Mutating a nanobody against a SpoIIAA-like protein

The target is a SpoIIAA-like protein from an unclassified Syntrophorhabdus. Its site combines hydrophobic and aromatic side chains, mostly on helices, with several charged residues and adjoining loops.

Target sequence: MGVILQQEEDNVRVLRVEGILRKSEFDAVIKPEAEQWGPQTRVRLLVLAEGFQGWERSEEWGDISFILKYGDRIDRIAIVADQKWETELLIFAAAGLRRAPVKFFPLRQIGSARAWLREKG

Starting nanobody (VHH): QVQLVESGGRLVQTGGSLRLSCAASGDTSSLLIEGWFRQAPGKEREFVAAILRFNGFTYYADSVAGRFTISRDNAKNTVALQMNSLKPEDTAIYYCAAARGFWPLSDMDYWGQGTQVTVSS

Here is the predicted structure of the unmutated complex.
């Protein structure tokens, strides 16, 4: 599976993406995690997309039910990836959020991404 | 099947404004992202602006940010591009495009025929 979700301290979740991102693999990782979230749960998401190679071409990406149900539980998204993907990944992350800030970091700045995610506020 | 038809392209003076419109028809309910691209003579087609259908998030190429505005009229099922402070380098054929998922922006699912915009000195 090219998608892995790991829990870290301070309500941080690390989503690692390698290769082609498939909707079925994304959902298989994200939905069971989100189903554990109570109404007061707030998480911060670190997307590590170092080996990311784009999206599977599939109509299934039109299914936004996860975003509608759980998007408000995510307080911040930090994205670490090859700069060539910045635009597409920012658009993708914005589809998952209503109000939370999303910030892109080049591959060499993972330390900055983690620091930003842990800022109070 | 989705059909996209652009309109509004014409000759305008430098510093002028122009509004392009894109009417979508067919099975549009599963479209996720809509956007505008342009192609100047002798150059590759380039991204201009995108809008997400379900939450209205917009994103712009650096070359047009602050001058162009993408918007959507849900009732008319149209996407518009308001172009202000036009420059000769904005001269191009402008294409409306749409996708059902998150692909590289160069690989959208549906494309219109294009409308010519010419900006004279």
């Amino acid at each position: 599976m090219g998608v892995i979700l790991q829990q870290e301290e301070d309500n941080v979740r690390v989503l690692r993406v390698e290769g082609i991102l498939r909707k079925s693999e994304f959902d298989a990782v994200i939905k069971p995690e989100a189903e554990q979230w109570g109404p007061q749960t707030r998480v911060r998401l670190l997307v590590l997309a170092e080996g990311f190679q784009g999206w599977e071409r599939s109509e299934e990406w039109g299914d936004i039910s996860f975003i509608l149900k759980y998007g408000d539980r995510i307080d911040r998204i930090a994205i670490v990836a090859d700069q060539k993907w910045e635009t597409e990944l920012l658009i993708f992350a914005a589809a998952g959020l209503r109000r939370a800030p999303v910030k892109f970091f080049p591959l060499r700045q993972i330390g900055s991404a983690r620091a930003w995610l842990r800022e109070k506020g | 099947q989705v059909q996209l038809v652009e309109s509004g392209g014409r000759l305008v003076q430098t510093g002028g404004s122009l509004r392009l419109s894109c009417a979508a028809s067919g099975d549009t309910s599963s479209l996720l992202i809509e956007g505008w691209f342009r192609q100047a003579p002798g150059k590759e087609r380039e991204f201009v602006a995108a809008i997400l259908r379900f939450n209205g998030f917009t994103y712009y190429a650096d070359s047009v940010a602050g001058r162009f505005t993408i918007s959507r009229d849900n009732a008319k099922n149209t996407v518009a591009l308001q172009m202000n402070s036009l420059k000769p380098e904005d001269t191009a054929i402008y294409y409306c495009a749409a996708a059902r998922g998150f692909w590289p922006l160069s690989d959208m699912d549906y494309w219109g025929q294009g409308t010519q915009v010419t900006v004279s000195s």

Residues are numbered sequentially along each chain, not by an antibody scheme. At the start, the binder's CDR2 lies mainly along target residues Thr87 to Ala95, while CDR3 also reaches target Trp55, Arg57, Trp61 and Trp85. All structures and outcomes here are computed, not measured. Each mutant is made from and compared with the working design, the best so far.

1. What does Leu32→Thr + Leu52→Tyr + Leu105→Phe, one mutation in each CDR, do? The mutant is expected to be a far weaker binder and is dropped. Originally, Leu32 grazes target Trp61 and Ile64, Leu52 rests on target Ile91 and Ala95, and Leu105 lies against target Thr87, Glu88 and Ile91. Two new rings might crowd Ile91, but the mutant cannot be placed reliably, and no single mutation can be blamed.

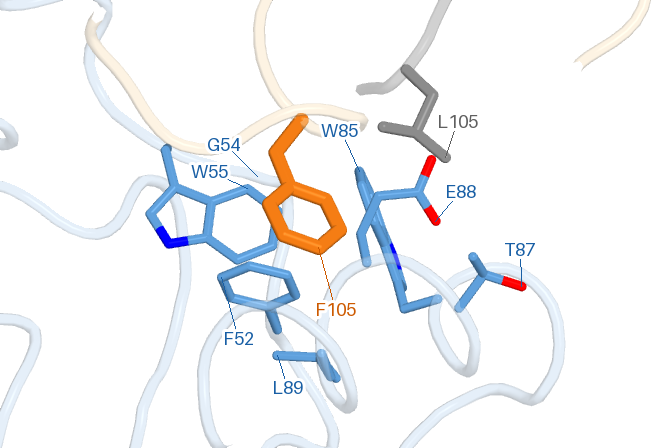
Leu105→Phe, laid onto the earlier pose, with the old side chain gray, the new one orange and target residues including Trp85, Thr87 and Glu88 blue. Dashes in these pictures mark polar contacts in a single prediction; a bond that most other predictions lack is treated as absent in the text.

2. How does Leu52→Ile + Arg100→Leu + Phe102→Leu, spanning CDR2 and CDR3, fare? It is predicted to be very harmful and is discarded. Arg100 only skims the target, whereas Phe102 sits among target Trp55, Trp61, Ile91, Phe92 and Ala95. Leucine may fill that space poorly, though with three mutations and no trustworthy pose this is conjecture.

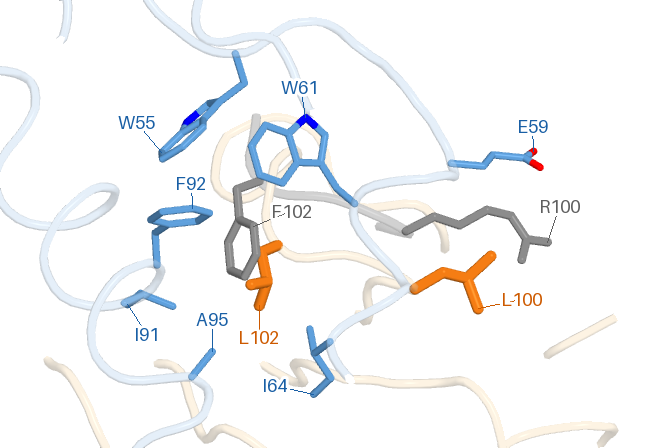
Phe102→Leu and Arg100→Leu with target Trp55, Glu59, Trp61 and Phe92.

3. What follows from Phe54→Tyr in CDR2? The mutation is predicted to be harmless but no help, so the working design stands. The ring keeps target Ile64 and Ala95, trades Ile67 for Leu68, and gains a hydrogen bond to the Ala95 backbone. That bond may merely repay the cost of shedding water.

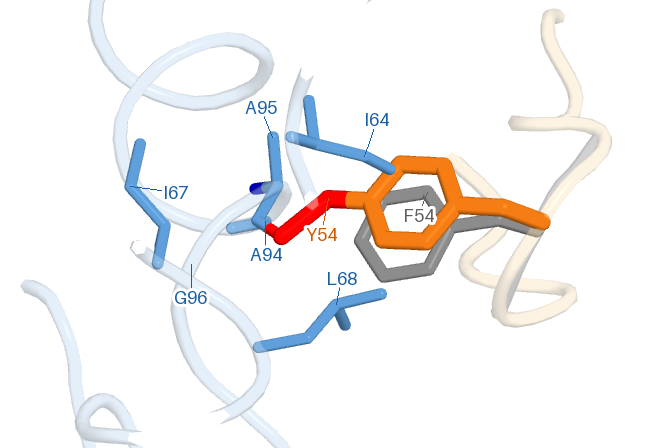
Phe54→Tyr with target Ile64, Ile67, Leu68 and Ala95.

4. What about Leu52→Glu, also in CDR2? A weaker binder is expected, and leucine stays. Glutamate still meets target Ile91 but loses Ala95. Nearby, binder Phe54 moves from target Ile64 and Ala95 toward Leu68 and Gly96, and binder Phe57 leaves target Ile91. A charge probably suits this hydrophobic patch badly.

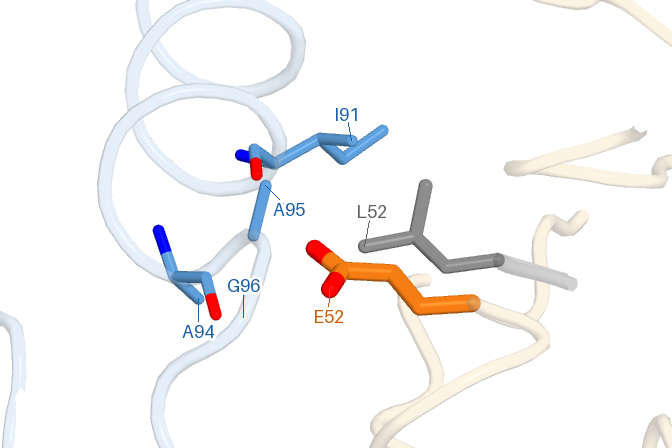
Leu52→Glu with target Ile91, Ala94, Ala95 and Gly96.

5. How does Phe54→Ser in CDR2 compare? It is predicted to be helpful and enters the working design. Serine keeps target Ile64 while giving up Ile67 and Ala95, and binder Phe102 now reaches Ile64 too. Since phenylalanine and tyrosine fare alike here, removing the ring may let the neighbouring loops settle more comfortably.

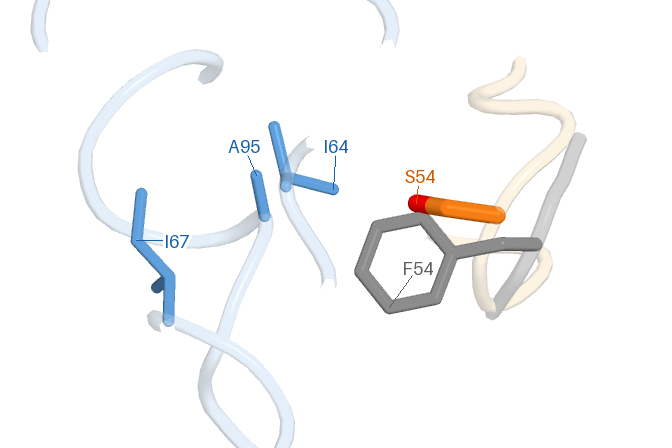
Phe54→Ser with target Ile64, Ile67 and Ala95.

6. What is the effect of Leu32→Tyr in CDR1? This mutant is expected to be a weaker binder and is not kept. Tyrosine adds target Gly62 to leucine's contact with Ile64, but binder Phe102 slips off target Ile64 and Ala95 toward Glu88. The local gain seems to come at a neighbour's expense.

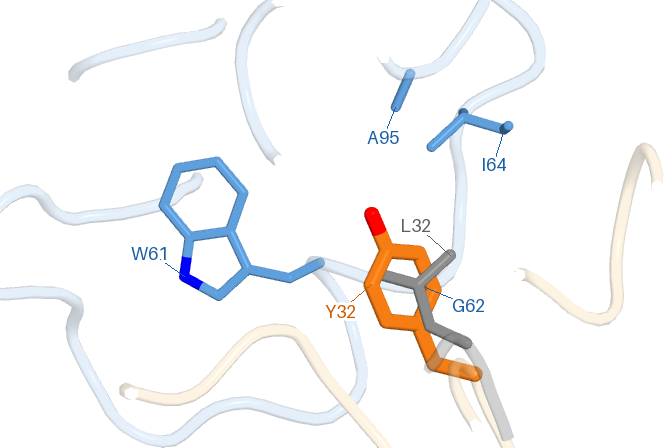
Leu32→Tyr with target Trp61, Gly62 and Ile64.

7. What happens with Phe102→Pro in CDR3? It is predicted to be very harmful, so the working design is unchanged. Proline retains target Trp55, Trp61 and Phe92 but not Ile64 or Ala95, and binder Phe57 loses target Ile91. In this loop, the smaller residue apparently leaves hydrophobic surface uncovered.

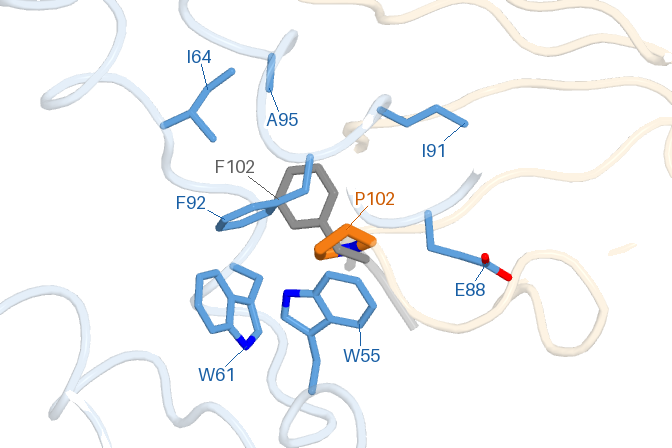
Phe102→Pro with target Trp55, Trp61, Ile64, Phe92 and Ala95.

8. Where does Phe102→Trp + Trp103→Met + Asp107→Val in CDR3 lead? The result is expected to be a weaker binder and is set aside. Trp102 keeps the target's three aromatic contacts, but Met103 only brushes target Ser58, where tryptophan covered Glu56 to Ser58. Val107 gives up aspartate's salt bridge and backbone hydrogen bond to target Arg57. The binder also shifts, taking its Leu52 and Phe57 off target Ile91. Any of these losses could contribute.

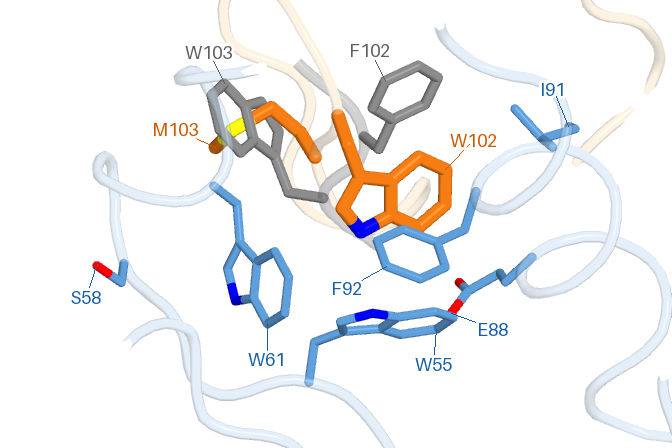
Phe102→Trp and Trp103→Met, with the old binder laid onto the new pose, beside target Trp55, Ser58, Trp61 and Phe92.

9. What does Phe102→Pro + Trp103→Thr + Pro104→Arg in CDR3 do? This mutant is expected to be a stronger binder and becomes the working design. Pro102 again meets target Trp55, Trp61 and Phe92, while Thr103 makes only glancing contacts. Arg104 keeps proline's contact with target Trp85, adding a salt bridge to Glu88 and a hydrogen bond to the Lys84 backbone. Binder Leu32, Ile33 and Leu52 close around target Phe92, although binder Asp107 loses its salt bridge. Because Pro102 alone is predicted to be very harmful, the rescue comes from one or both of its companions.

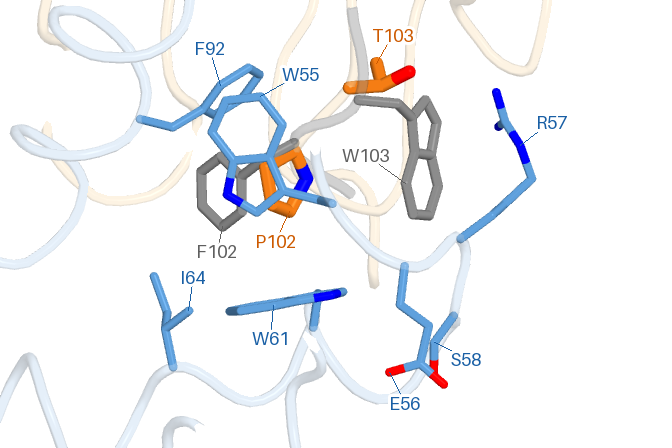
Phe102→Pro and Trp103→Thr with target Trp55, Arg57, Trp61 and Phe92.

10. How does Ile33→Phe in CDR1 fare? Predicted binding is about the same, and isoleucine stays. The ring keeps target Phe92 and adds Ile91, while binder Arg100 loses target Glu59. Gain and loss may cancel.

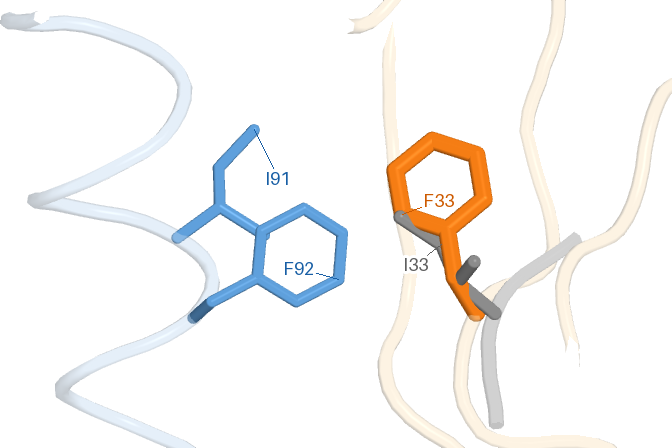
Ile33→Phe with target Ile91 and Phe92.

11. And Leu32→Phe, next door in CDR1? It is predicted to be harmless, with no advantage, and is not adopted. Leucine rests on target Phe92; phenylalanine adds Trp61, Gly62 and Ile64, and binder Arg100 forms a salt bridge with target Glu59. The contacts do not explain why nothing improves.

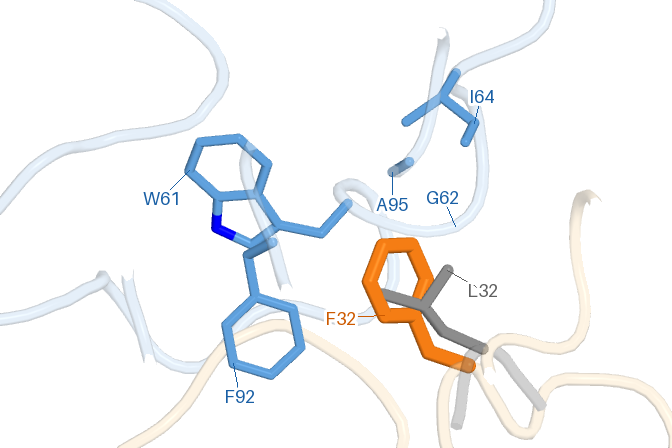
Leu32→Phe with target Trp61, Gly62, Ile64 and Phe92.

12. What comes of Thr103→Tyr in CDR3? A far weaker binder is expected, so threonine remains. Unlike the lightly engaged threonine, tyrosine leans on target Arg57 and hydrogen-bonds to the Ser58 backbone, and binder Asp107 regains its salt bridge. Yet binder Leu32, Ile33 and Leu52 all lose target Phe92. Those contacts are also absent with tryptophan at 103, suggesting that a large ring here keeps the other loops from closing in.

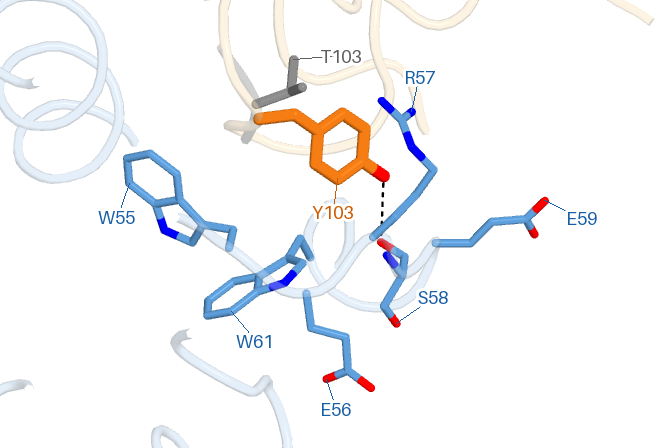
Thr103→Tyr with target Trp55, Arg57 and Ser58.

13. How does Ile33→Glu + Gly101→Lys + Pro102→Leu, across CDR1 and CDR3, turn out? The set is predicted to be very harmful and is dropped. Glu33 loses target Phe92, as do binder Leu32 and Leu52. Lys101 presses on target Trp61, which glycine only grazed, and Leu102 exchanges target Trp55 and Trp61 for Ile64 and Ala95. Added charge and bulk plausibly disrupt the hydrophobic cluster, but their shares cannot be separated.

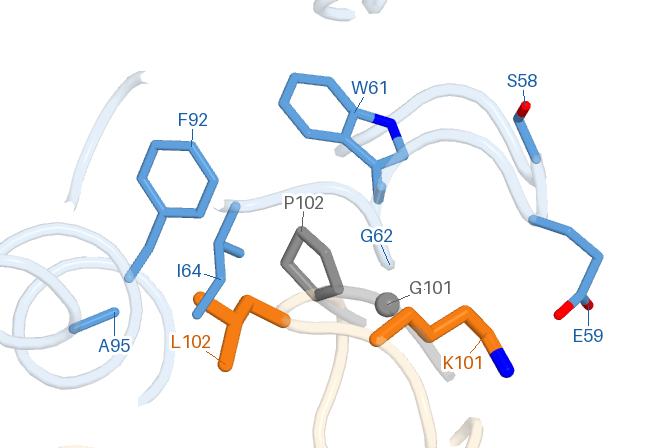
Pro102→Leu and Gly101→Lys with target Trp61, Ile64, Phe92 and Ala95.

14. What about Tyr59→Phe + Thr103→Val + Leu105→Ile, in CDR2 and CDR3? Together they are predicted to be harmful, and none is kept. Phe59 holds target Ile91 but loses Thr87 and Leu90. Val103 settles on target Arg57, and Ile105 keeps target Glu88 but loses Ile91. Binder Leu52 also leaves target Phe92. Even conservative mutations, combined, appear to loosen the fit along this helix.

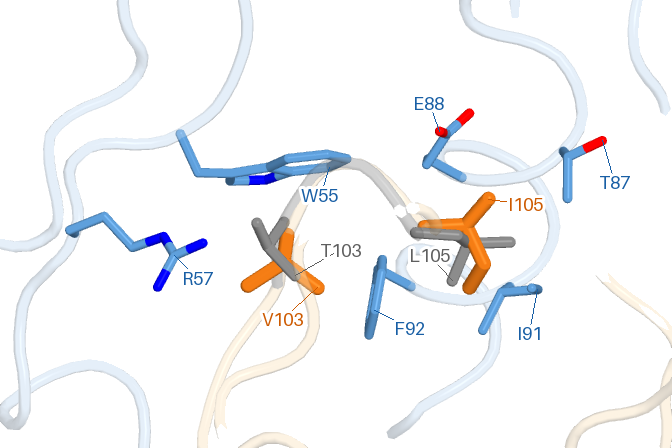
Leu105→Ile and Thr103→Val with target Arg57, Glu88, Ile91 and Phe92.

15. What results from Tyr59→His + Arg104→Ala + Leu105→Lys, in the same two loops? The mutant is expected to be a far weaker binder and is discarded. Alanine cannot reproduce arginine's salt bridge to target Glu88, and the other mutations put more polar side chains where the binder covered target Ile91. These are plausible causes only, since no dependable pose emerges.

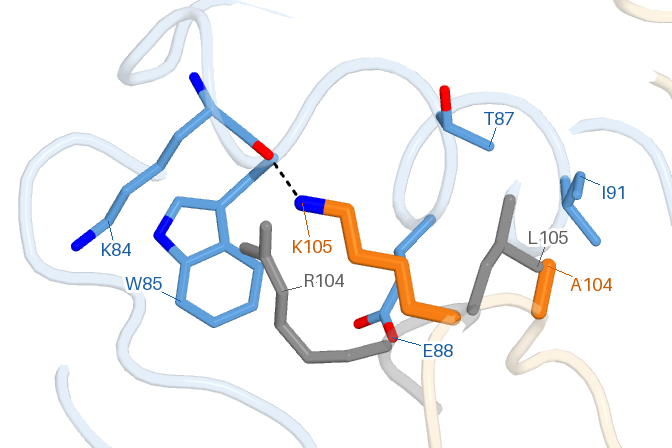
Leu105→Lys and Arg104→Ala with target Lys84, Trp85, Glu88 and Ile91.

The best design is mutant 9, carrying Phe54→Ser + Phe102→Pro + Trp103→Thr + Pro104→Arg. It is expected to be a far stronger binder than the starting nanobody, with moderate confidence in its modelled interface.

Final sequence: QVQLVESGGRLVQTGGSLRLSCAASGDTSSLLIEGWFRQAPGKEREFVAAILRSNGFTYYADSVAGRFTISRDNAKNTVALQMNSLKPEDTAIYYCAAARGPTRLSDMDYWGQGTQVTVSS

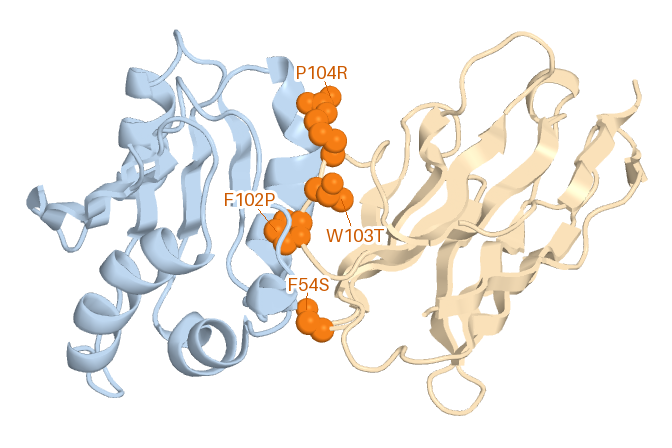
The final complex, with the target pale blue, the binder pale orange and side chains that differ from the start as orange spheres.

The predictions favor hydrophobic cover for target Ile91 and Phe92, supplied by binder Leu32, Ile33, Leu52, Phe57, Tyr59 and Leu105. Phenylalanine is tolerated at binder position 32 or 33, while 54 does better with a small serine, which, like Asn55, ends up hydrogen-bonded to the target backbone. In CDR3 they favor Pro102, Thr103 and Arg104 as a unit: proline against the target's aromatic residues, a compact neighbour, and a positive charge for target Glu88. Binder Asp107 and Asp109 engage target Arg57. They disfavor glutamate at 52, tyrosine at 32 or 103, Pro102 without its companions, and combinations that bring charge onto the hydrophobic patch.